Mutating a minibinder against a DUF3630 protein

The target is a DUF3630 domain-containing protein from Gammaproteobacteria.

Target sequence: MSPITIQSITLVNNQITVLFDQHWFQENITTLRHLLLNNISSLCIKEMVIGADLENVRFQWLDTEFIVNFDYYSQSCWFETQGHDNLAETLALFNLLTQNNNNHV

Starting minibinder: PSDEEKMRQAAQRLVDKGYLSEEALEEIAEKAKEEGLQEAIIALILVAVGLAKESGDREFYRKVVEAVQEEVKRVQNQ

This is the structural model for those sequences.
Amino acid sequence: MSPITIQSITLVNNQITVLFDQHWFQENITTLRHLLLNNISSLCIKEMVIGADLENVRFQWLDTEFIVNFDYYSQSCWFETQGHDNLAETLALFNLLTQNNNNHV
Amino acid sequence: PSDEEKMRQAAQRLVDKGYLSEEALEEIAEKAKEEGLQEAIIALILVAVGLAKESGDREFYRKVVEAVQEEVKRVQNQ
Repeated sequence: MSPITIQSITLVNNQITVLFDQHWFQENITTLRHLLLNNISSLCIKEMVIGADLENVRFQWLDTEFIVNFDYYSQSCWFETQGHDNLAETLALFNLLTQNNNNHV
Repeated sequence: PSDEEKMRQAAQRLVDKGYLSEEALEEIAEKAKEEGLQEAIIALILVAVGLAKESGDREFYRKVVEAVQEEVKRVQNQ
């Protein structure tokens, strides 16, 4: 099995959407989360919630709370904020994620 | 160009449009020199978009966000 990689990261209407390069399952979510977040050193995970078809992780970065969601039924992964009108922080995170994705060791 | 020069050019284009102050430009350029390109990009976004948000002018805010996104893409692709 080839490792799952990020195919694209896009920002539309204050929502960051991630597309992976292959079909993934609930058991992969820990790996996918690490792939997205491990290189963000100032990030603090606050809560992880596991549901039947959806997993989300609430974390704090730059004094702003974000949620990344994984829905394996729809094969969707997206980030959103807990607060109102956090476009600046969302844009900053988007650029960090995009830059980190281009940085392989 | 150096990371400082890249960020100074990007910030200057925003200053020319009225989306960033000259004082903020100098702070962002210094951050690029001292902390690197990534930290300077984060600072640029937070300052310009944050100030536009505080204006309360929705159309101005949209224009600033679009301009900042364009400059960030330019810097990352140089």

All structures and binding effects here are predicted from computer models of the interface, not measured.

Round 1 makes three mutations in the binder: P1M at the N-terminus, Q9E in helix 1 and Q76S in helix 4. The starting design has no reliable placement on the target, so the old residues have no contacts to report. Once these mutations are in the sequence, predicted affinity is higher, and the variant becomes the running best. S76 hydrogen bonds to target Q99, while M1 and E9 make no consistent contact. The serine hydroxyl is a tempting explanation, but its effect cannot be separated from the other two.

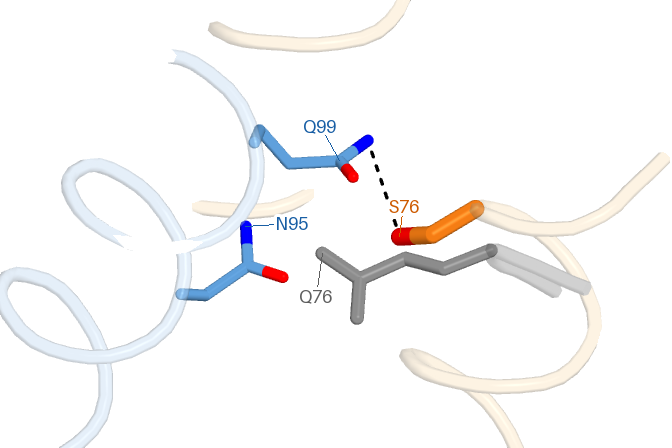
Q76S near target N95 and Q99, with the old side chain gray, the new one orange and target residues blue. Throughout, dashed lines are the polar contacts of just the one model drawn; the text counts only contacts that most of the models share.

Round 2 tries V68L in helix 4, where the valine has no lasting contact with the target. Due to V68L, the modelled interaction is badly undermined, so valine stays. The binder can no longer be placed reliably. Contacts do not explain this, though the larger leucine might disturb packing between the binder's own helices.

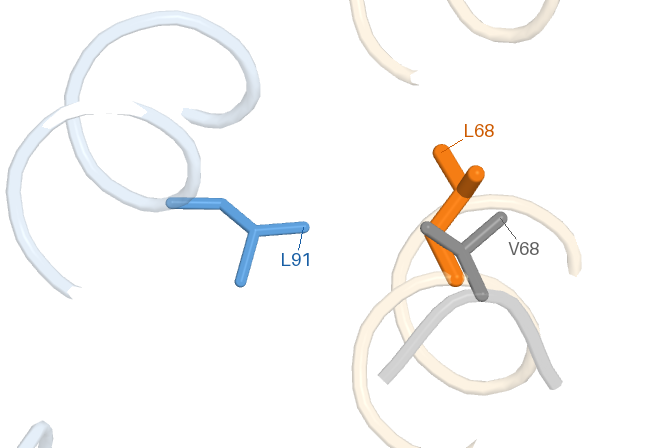
V68L with target L91.

Round 3 pairs I45V with L46M in helix 3. I45 rests against target A88, L91 and A92, and L46 against target L62, A88 and E89. The variant's predicted affinity decreases sharply, and the pair is dropped. No dependable binding mode emerges. Reshaping adjacent hydrophobic side chains may loosen the fit, but either mutation could be responsible.

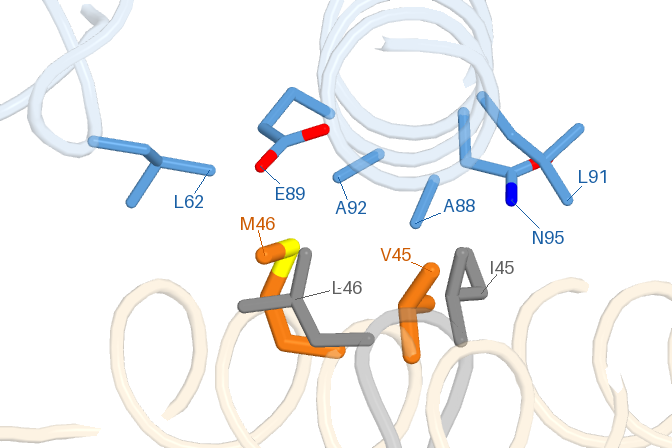
I45V and L46M with target L62, A88, E89, L91, A92 and N95.

Round 4 tests Q69F in helix 4, replacing a glutamine that lies against target L91. There is reason to expect that Q69F makes binding weaker, and the running best stands. The model cannot settle on a placement. An aromatic ring can suit a leucine neighbour, but here it may be too bulky or rigid.

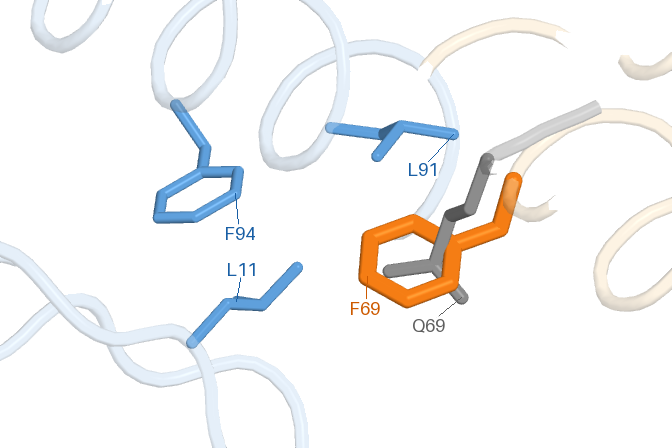
Q69F with target L11, L91 and F94.

Round 5 makes Q38I in helix 3. Q38 leans on target L96 and hydrogen bonds to target N100. Predicted binding after Q38I deteriorates greatly, so glutamine is retained. The complex becomes poorly defined. Isoleucine could offer hydrophobic contact, but its side chain cannot hydrogen bond, which is probably part of the cost.

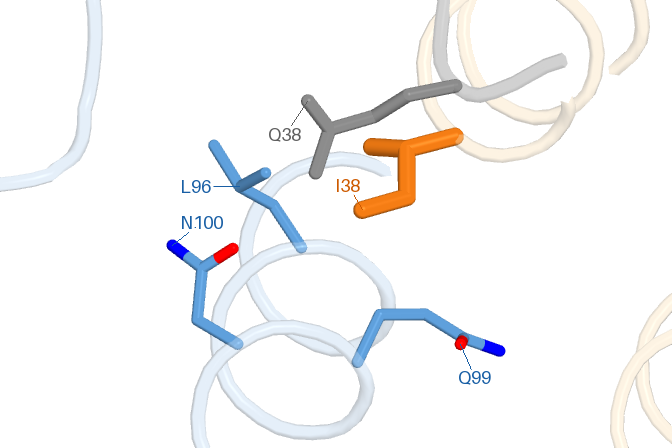
Q38I with target L96, Q99 and N100.

Round 6 tries K33S in helix 2, at a lysine with no regular target partner. With K33S in the sequence, affinity is expected to be about unchanged, and the mutation is not carried forward. Serine finds no partner either, suggesting that this side chain matters little to the interface.

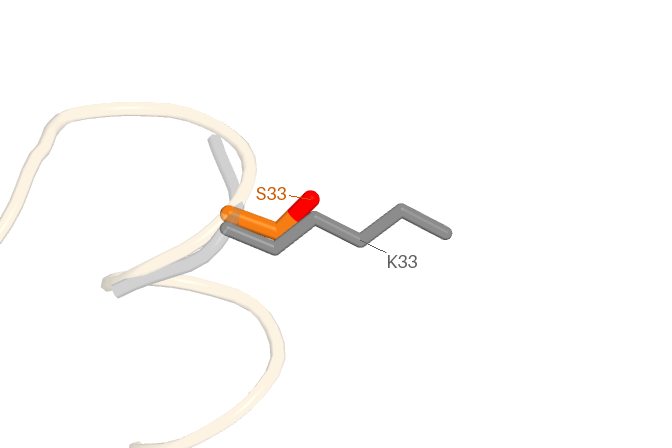
K33S, with no target residue near enough to draw.

Round 7 tests Q69A, at the glutamine beside target L91. Due to Q69A, the predicted interaction is undermined, and Q69 stays. The binder's position becomes uncertain. A methyl group probably cannot reach as far across the interface, and it has no polar tip.

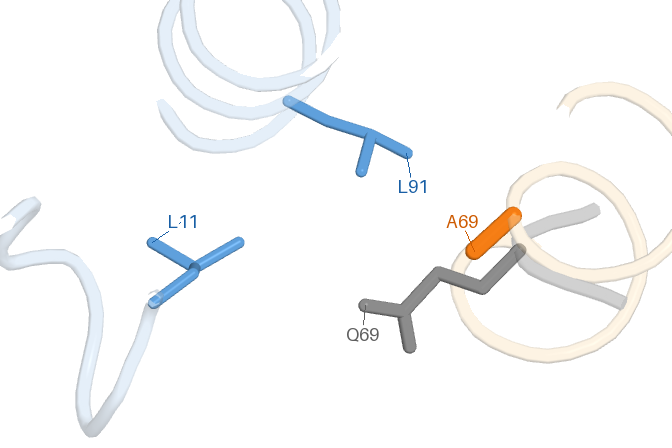
Q69A with target L11 and L91.

Round 8 makes Y61V in helix 4, where the tyrosine sits against target L87. The Y61V variant's computed affinity increases, making it the running best. V61 only grazes L87 and binder V65 loses contact with it, but binder V49 and K53 now meet that leucine. Binder I45 also trades target A88 for N95. Removing the large ring plausibly lets helix 3 settle against the target, so a smaller residue can help through contacts made elsewhere.

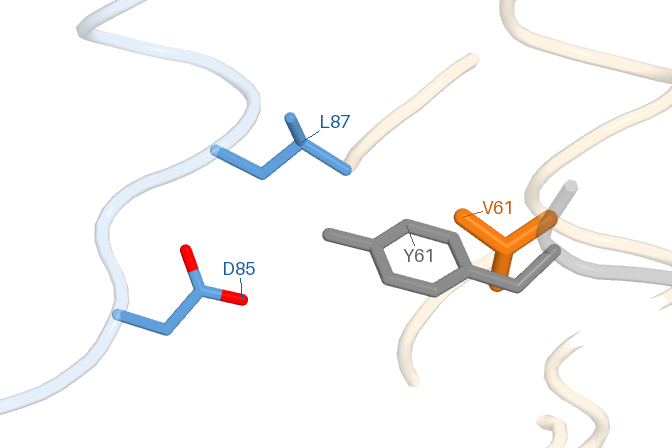
Y61V with target D85 and L87.

Round 9 combines Q38T, L46R and Q69V. Q38 contacts target L96 and N100, L46 covers target L62, A88 and E89, and Q69 meets target L91. There is reason to expect that this combination makes binding much weaker, and it is set aside. No trustworthy complex results. Threonine may fall short of N100, and arginine puts a charge into a largely hydrophobic contact, but the blame cannot be divided here.

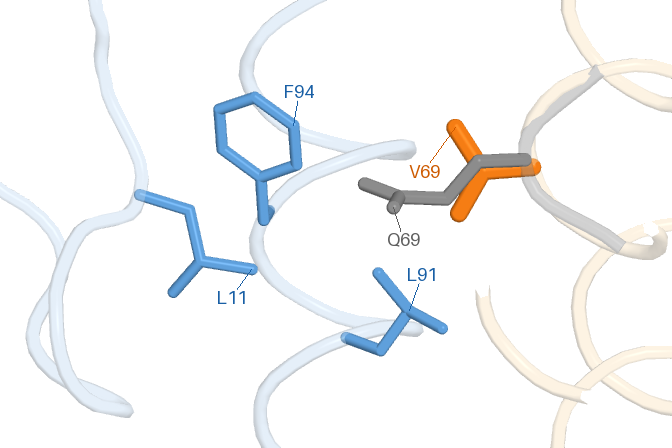
Q69V with target L11, L91 and F94, the variant superimposed on the earlier design's pose.

Round 10 tries I45Q, at the isoleucine now touching target L91, A92 and N95. Modelled binding after I45Q deteriorates severely, leaving the running best as it is. The variant has no clear docking position. The likely problem is burying a polar amide against leucine and alanine side chains, which cannot replace its hydrogen bonds to water.

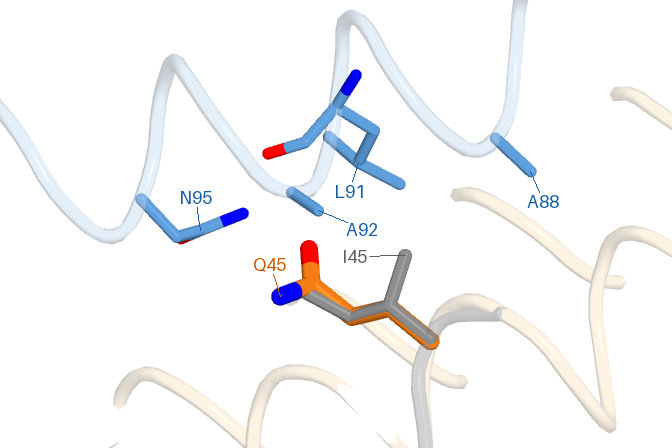
I45Q with target A88, L91, A92 and N95, the variant superimposed on the earlier design's pose.

Round 11 tests I45A against the same target patch of L91, A92 and N95. Once I45A is in the sequence, predicted affinity is far lower, and the mutation is discarded. Placement is again unreliable. Alanine is nonpolar, but probably too small to fill the space between the helices.

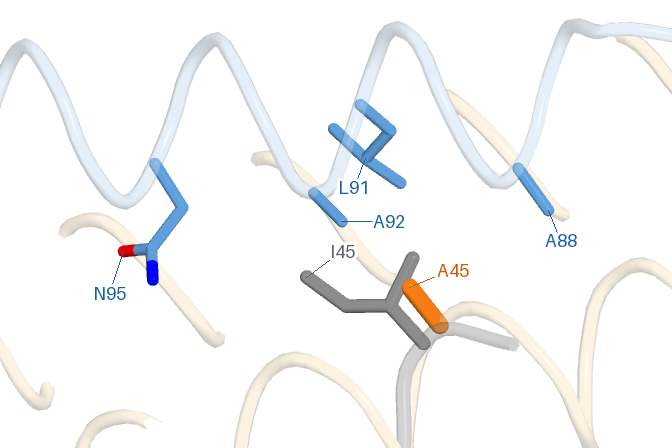
I45A with target A88, L91, A92 and N95.

Round 12 makes Q69V alone, changing the residue that lies on target L91. Due to Q69V, the computed interaction is heavily undermined, so glutamine remains. The model finds no convincing arrangement. Valine is therefore damaging even without its round 9 companions, perhaps because a short, branched side chain lacks glutamine's reach and polarity.

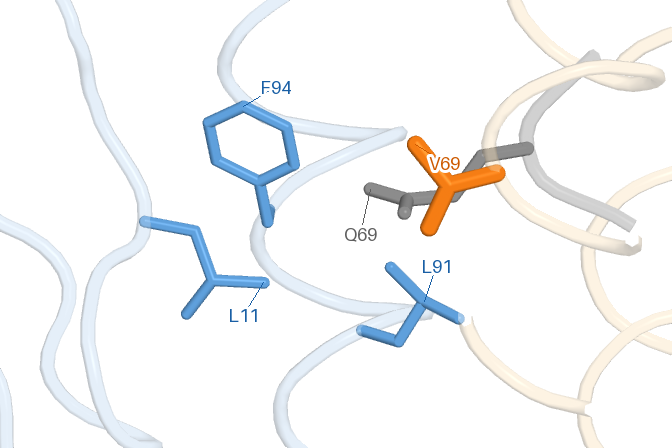
Q69V with target L11, L91 and F94.

Round 13 makes I45V alone, removing one carbon from the side chain that meets target L91, A92 and N95. The variant's predicted affinity increases, and it becomes the running best. V45 keeps L91 and A92 but gives up N95, which now hydrogen bonds to binder Q69. Valine seems to preserve the hydrophobic fit that alanine and glutamine cannot supply while leaving room for that bond. This casts suspicion on L46M in round 3, although that variant also still carried Y61.

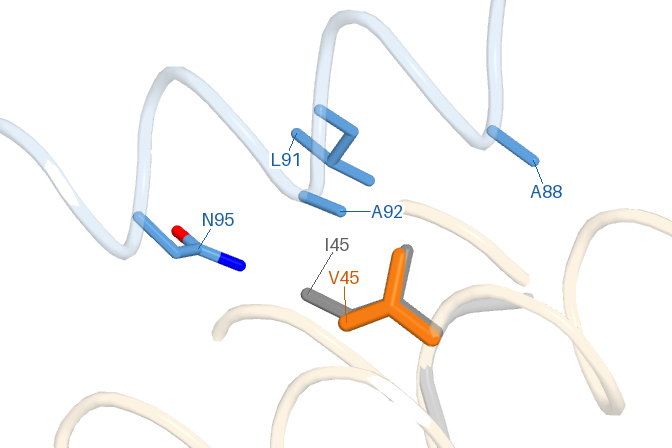
I45V with target A88, L91, A92 and N95.

Round 14 tries L51A in helix 3, at a leucine with no persistent target contact. There is reason to expect that L51A makes binding neither much stronger nor much weaker, and the running best keeps leucine. Alanine does not engage the target either, so this position probably points away from the interface.

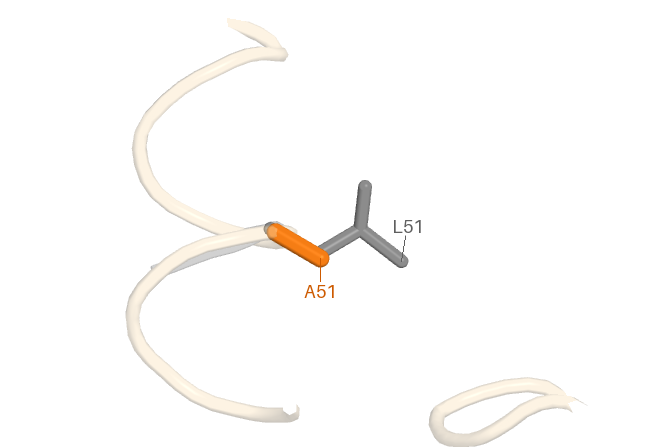
L51A, with no target residue near enough to draw.

Round 15 pairs K31V in helix 2 with I41L in helix 3. K31 has no stable target contact, and I41 just brushes target Q99. Predicted binding after these mutations improves, and both join the running best. V31 likewise has no partner, and L41 still only brushes Q99. The contacts do not explain the gain, and neither mutation can be credited alone.

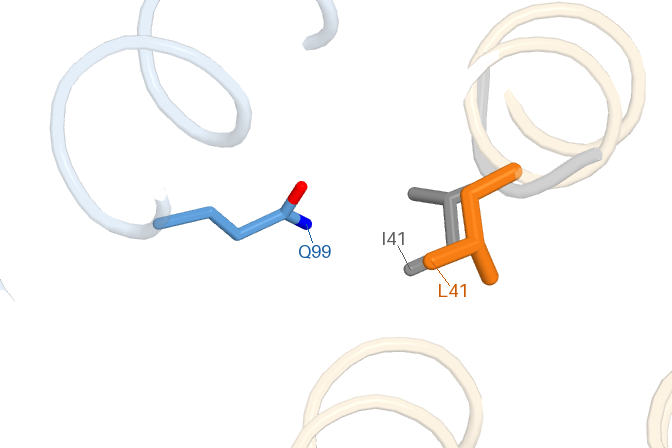
I41L with target Q99.

Round 16 combines Q38V and Q69V. Each glutamine rests on a target leucine and hydrogen bonds to a target asparagine: L96 and N100 for Q38, L91 and N95 for Q69. With both valines in the sequence, affinity is expected to be far lower, and neither is kept. The binder docks differently, with neither valine holding on to the target. Losing both amides probably removes bonds that help set its orientation.

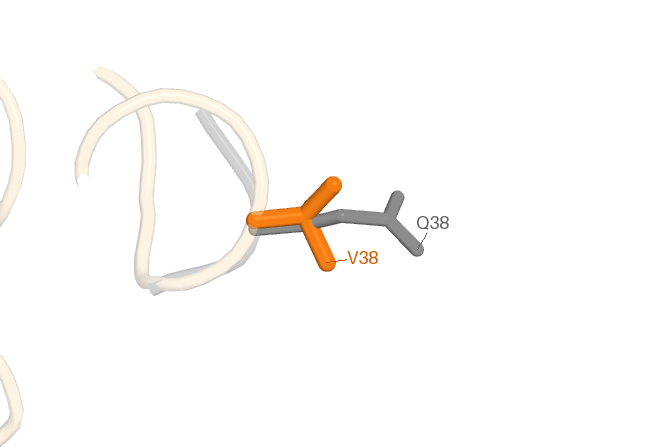
Q38V, with the old binder superimposed on the new pose and no target residue near enough to draw.

Round 17 tests G50I in helix 3, where glycine makes glancing contact with target A88. Due to G50I, the predicted interaction is severely undermined, and glycine stays. No well-defined complex forms in the model. Having no side chain may be what allows the close approach here, and isoleucine would likely push the helices apart.

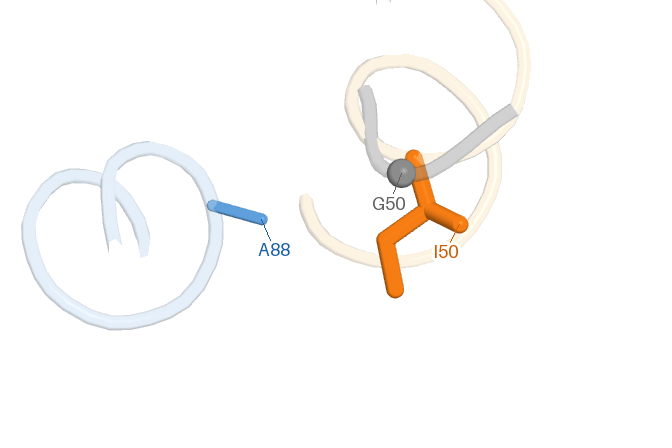
G50I with target A88.

Round 18 combines L41F and I42R in helix 3 with V72M in helix 4. L41 lightly touches target Q99, I42 nestles against target W61 and L62, and V72 meets target N95. The variant's computed affinity decreases steeply, and the running best is unchanged. The binder adopts another pose, in which R42 lies on target A88 and forms a salt bridge with target E89, while F41 and M72 have no consistent partners. The new charge pair apparently cannot make up for the lost packing, though no mutation is tested separately.

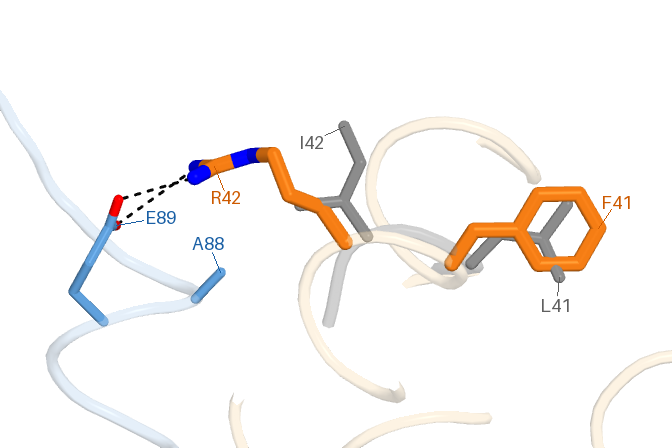
I42R and L41F with target A88 and E89, the old binder superimposed on the new pose.

Round 19 tries Q69F in the current background, where Q69 both touches target L91 and hydrogen bonds to target N95. There is reason to expect that Q69F makes binding much weaker, so it is rejected. The binder loses its defined placement. The drop is larger than in round 4, possibly because there is now a hydrogen bond to lose as well.

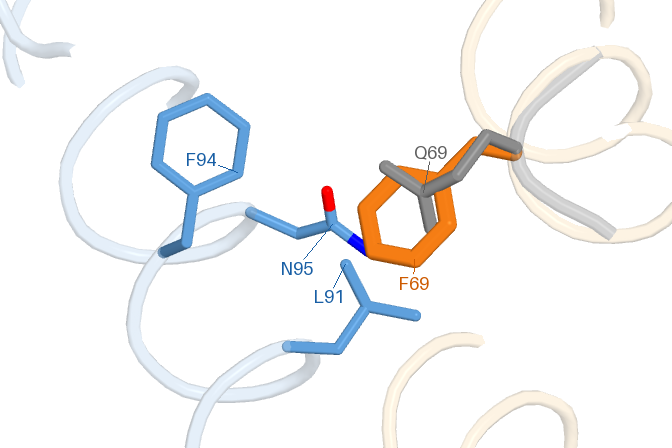
Q69F with target L91, F94 and N95, the variant superimposed on the earlier design's pose.

The best design overall comes from round 15. It carries P1M, Q9E, K31V, I41L, I45V, Y61V and Q76S, and is predicted to bind far better than the start, with a well-defined interface.

Final sequence: MSDEEKMREAAQRLVDKGYLSEEALEEIAEVAKEEGLQEALIALVLVAVGLAKESGDREFVRKVVEAVQEEVKRVSNQ

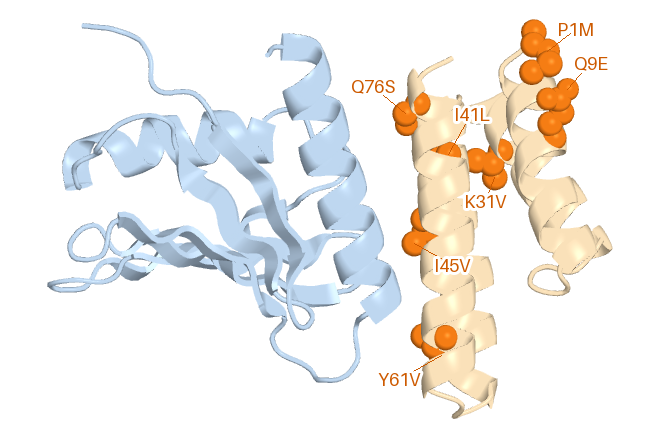
The final complex, with the target pale blue, the binder pale orange and side chains that differ from the start as orange spheres.

For this target, the predictions favor a hydrophobic stripe along binder helix 3. I42 meets target W61 and L62; V45 meets target L91 and A92; L46 meets target L62, A88 and E89; and V49 meets target L87, A88 and L91. Position 45 wants a medium nonpolar side chain, with valine the best of those tried once position 61 is also valine. From helix 4, V65 and V72 add contacts with target L91 and N95, respectively.

Around that stripe, the predictions favor long polar side chains that both pack and bond. Keep the binder's glutamines at 38 and 69, each lying on a target leucine and hydrogen bonding to an asparagine. Binder K53 plays a similar part, touching target L87 and forming a salt bridge with target D85, although it is never varied here.

The models also favor leaving room, with glycine at binder position 50 and valine over tyrosine at 61. They argue against nonpolar replacements for either interface glutamine, alanine or glutamine at 45, and leucine at 68, even though V68 has no consistent target contact. Arginine at 42 or 46 is suspect too, but that evidence comes only from combined mutations.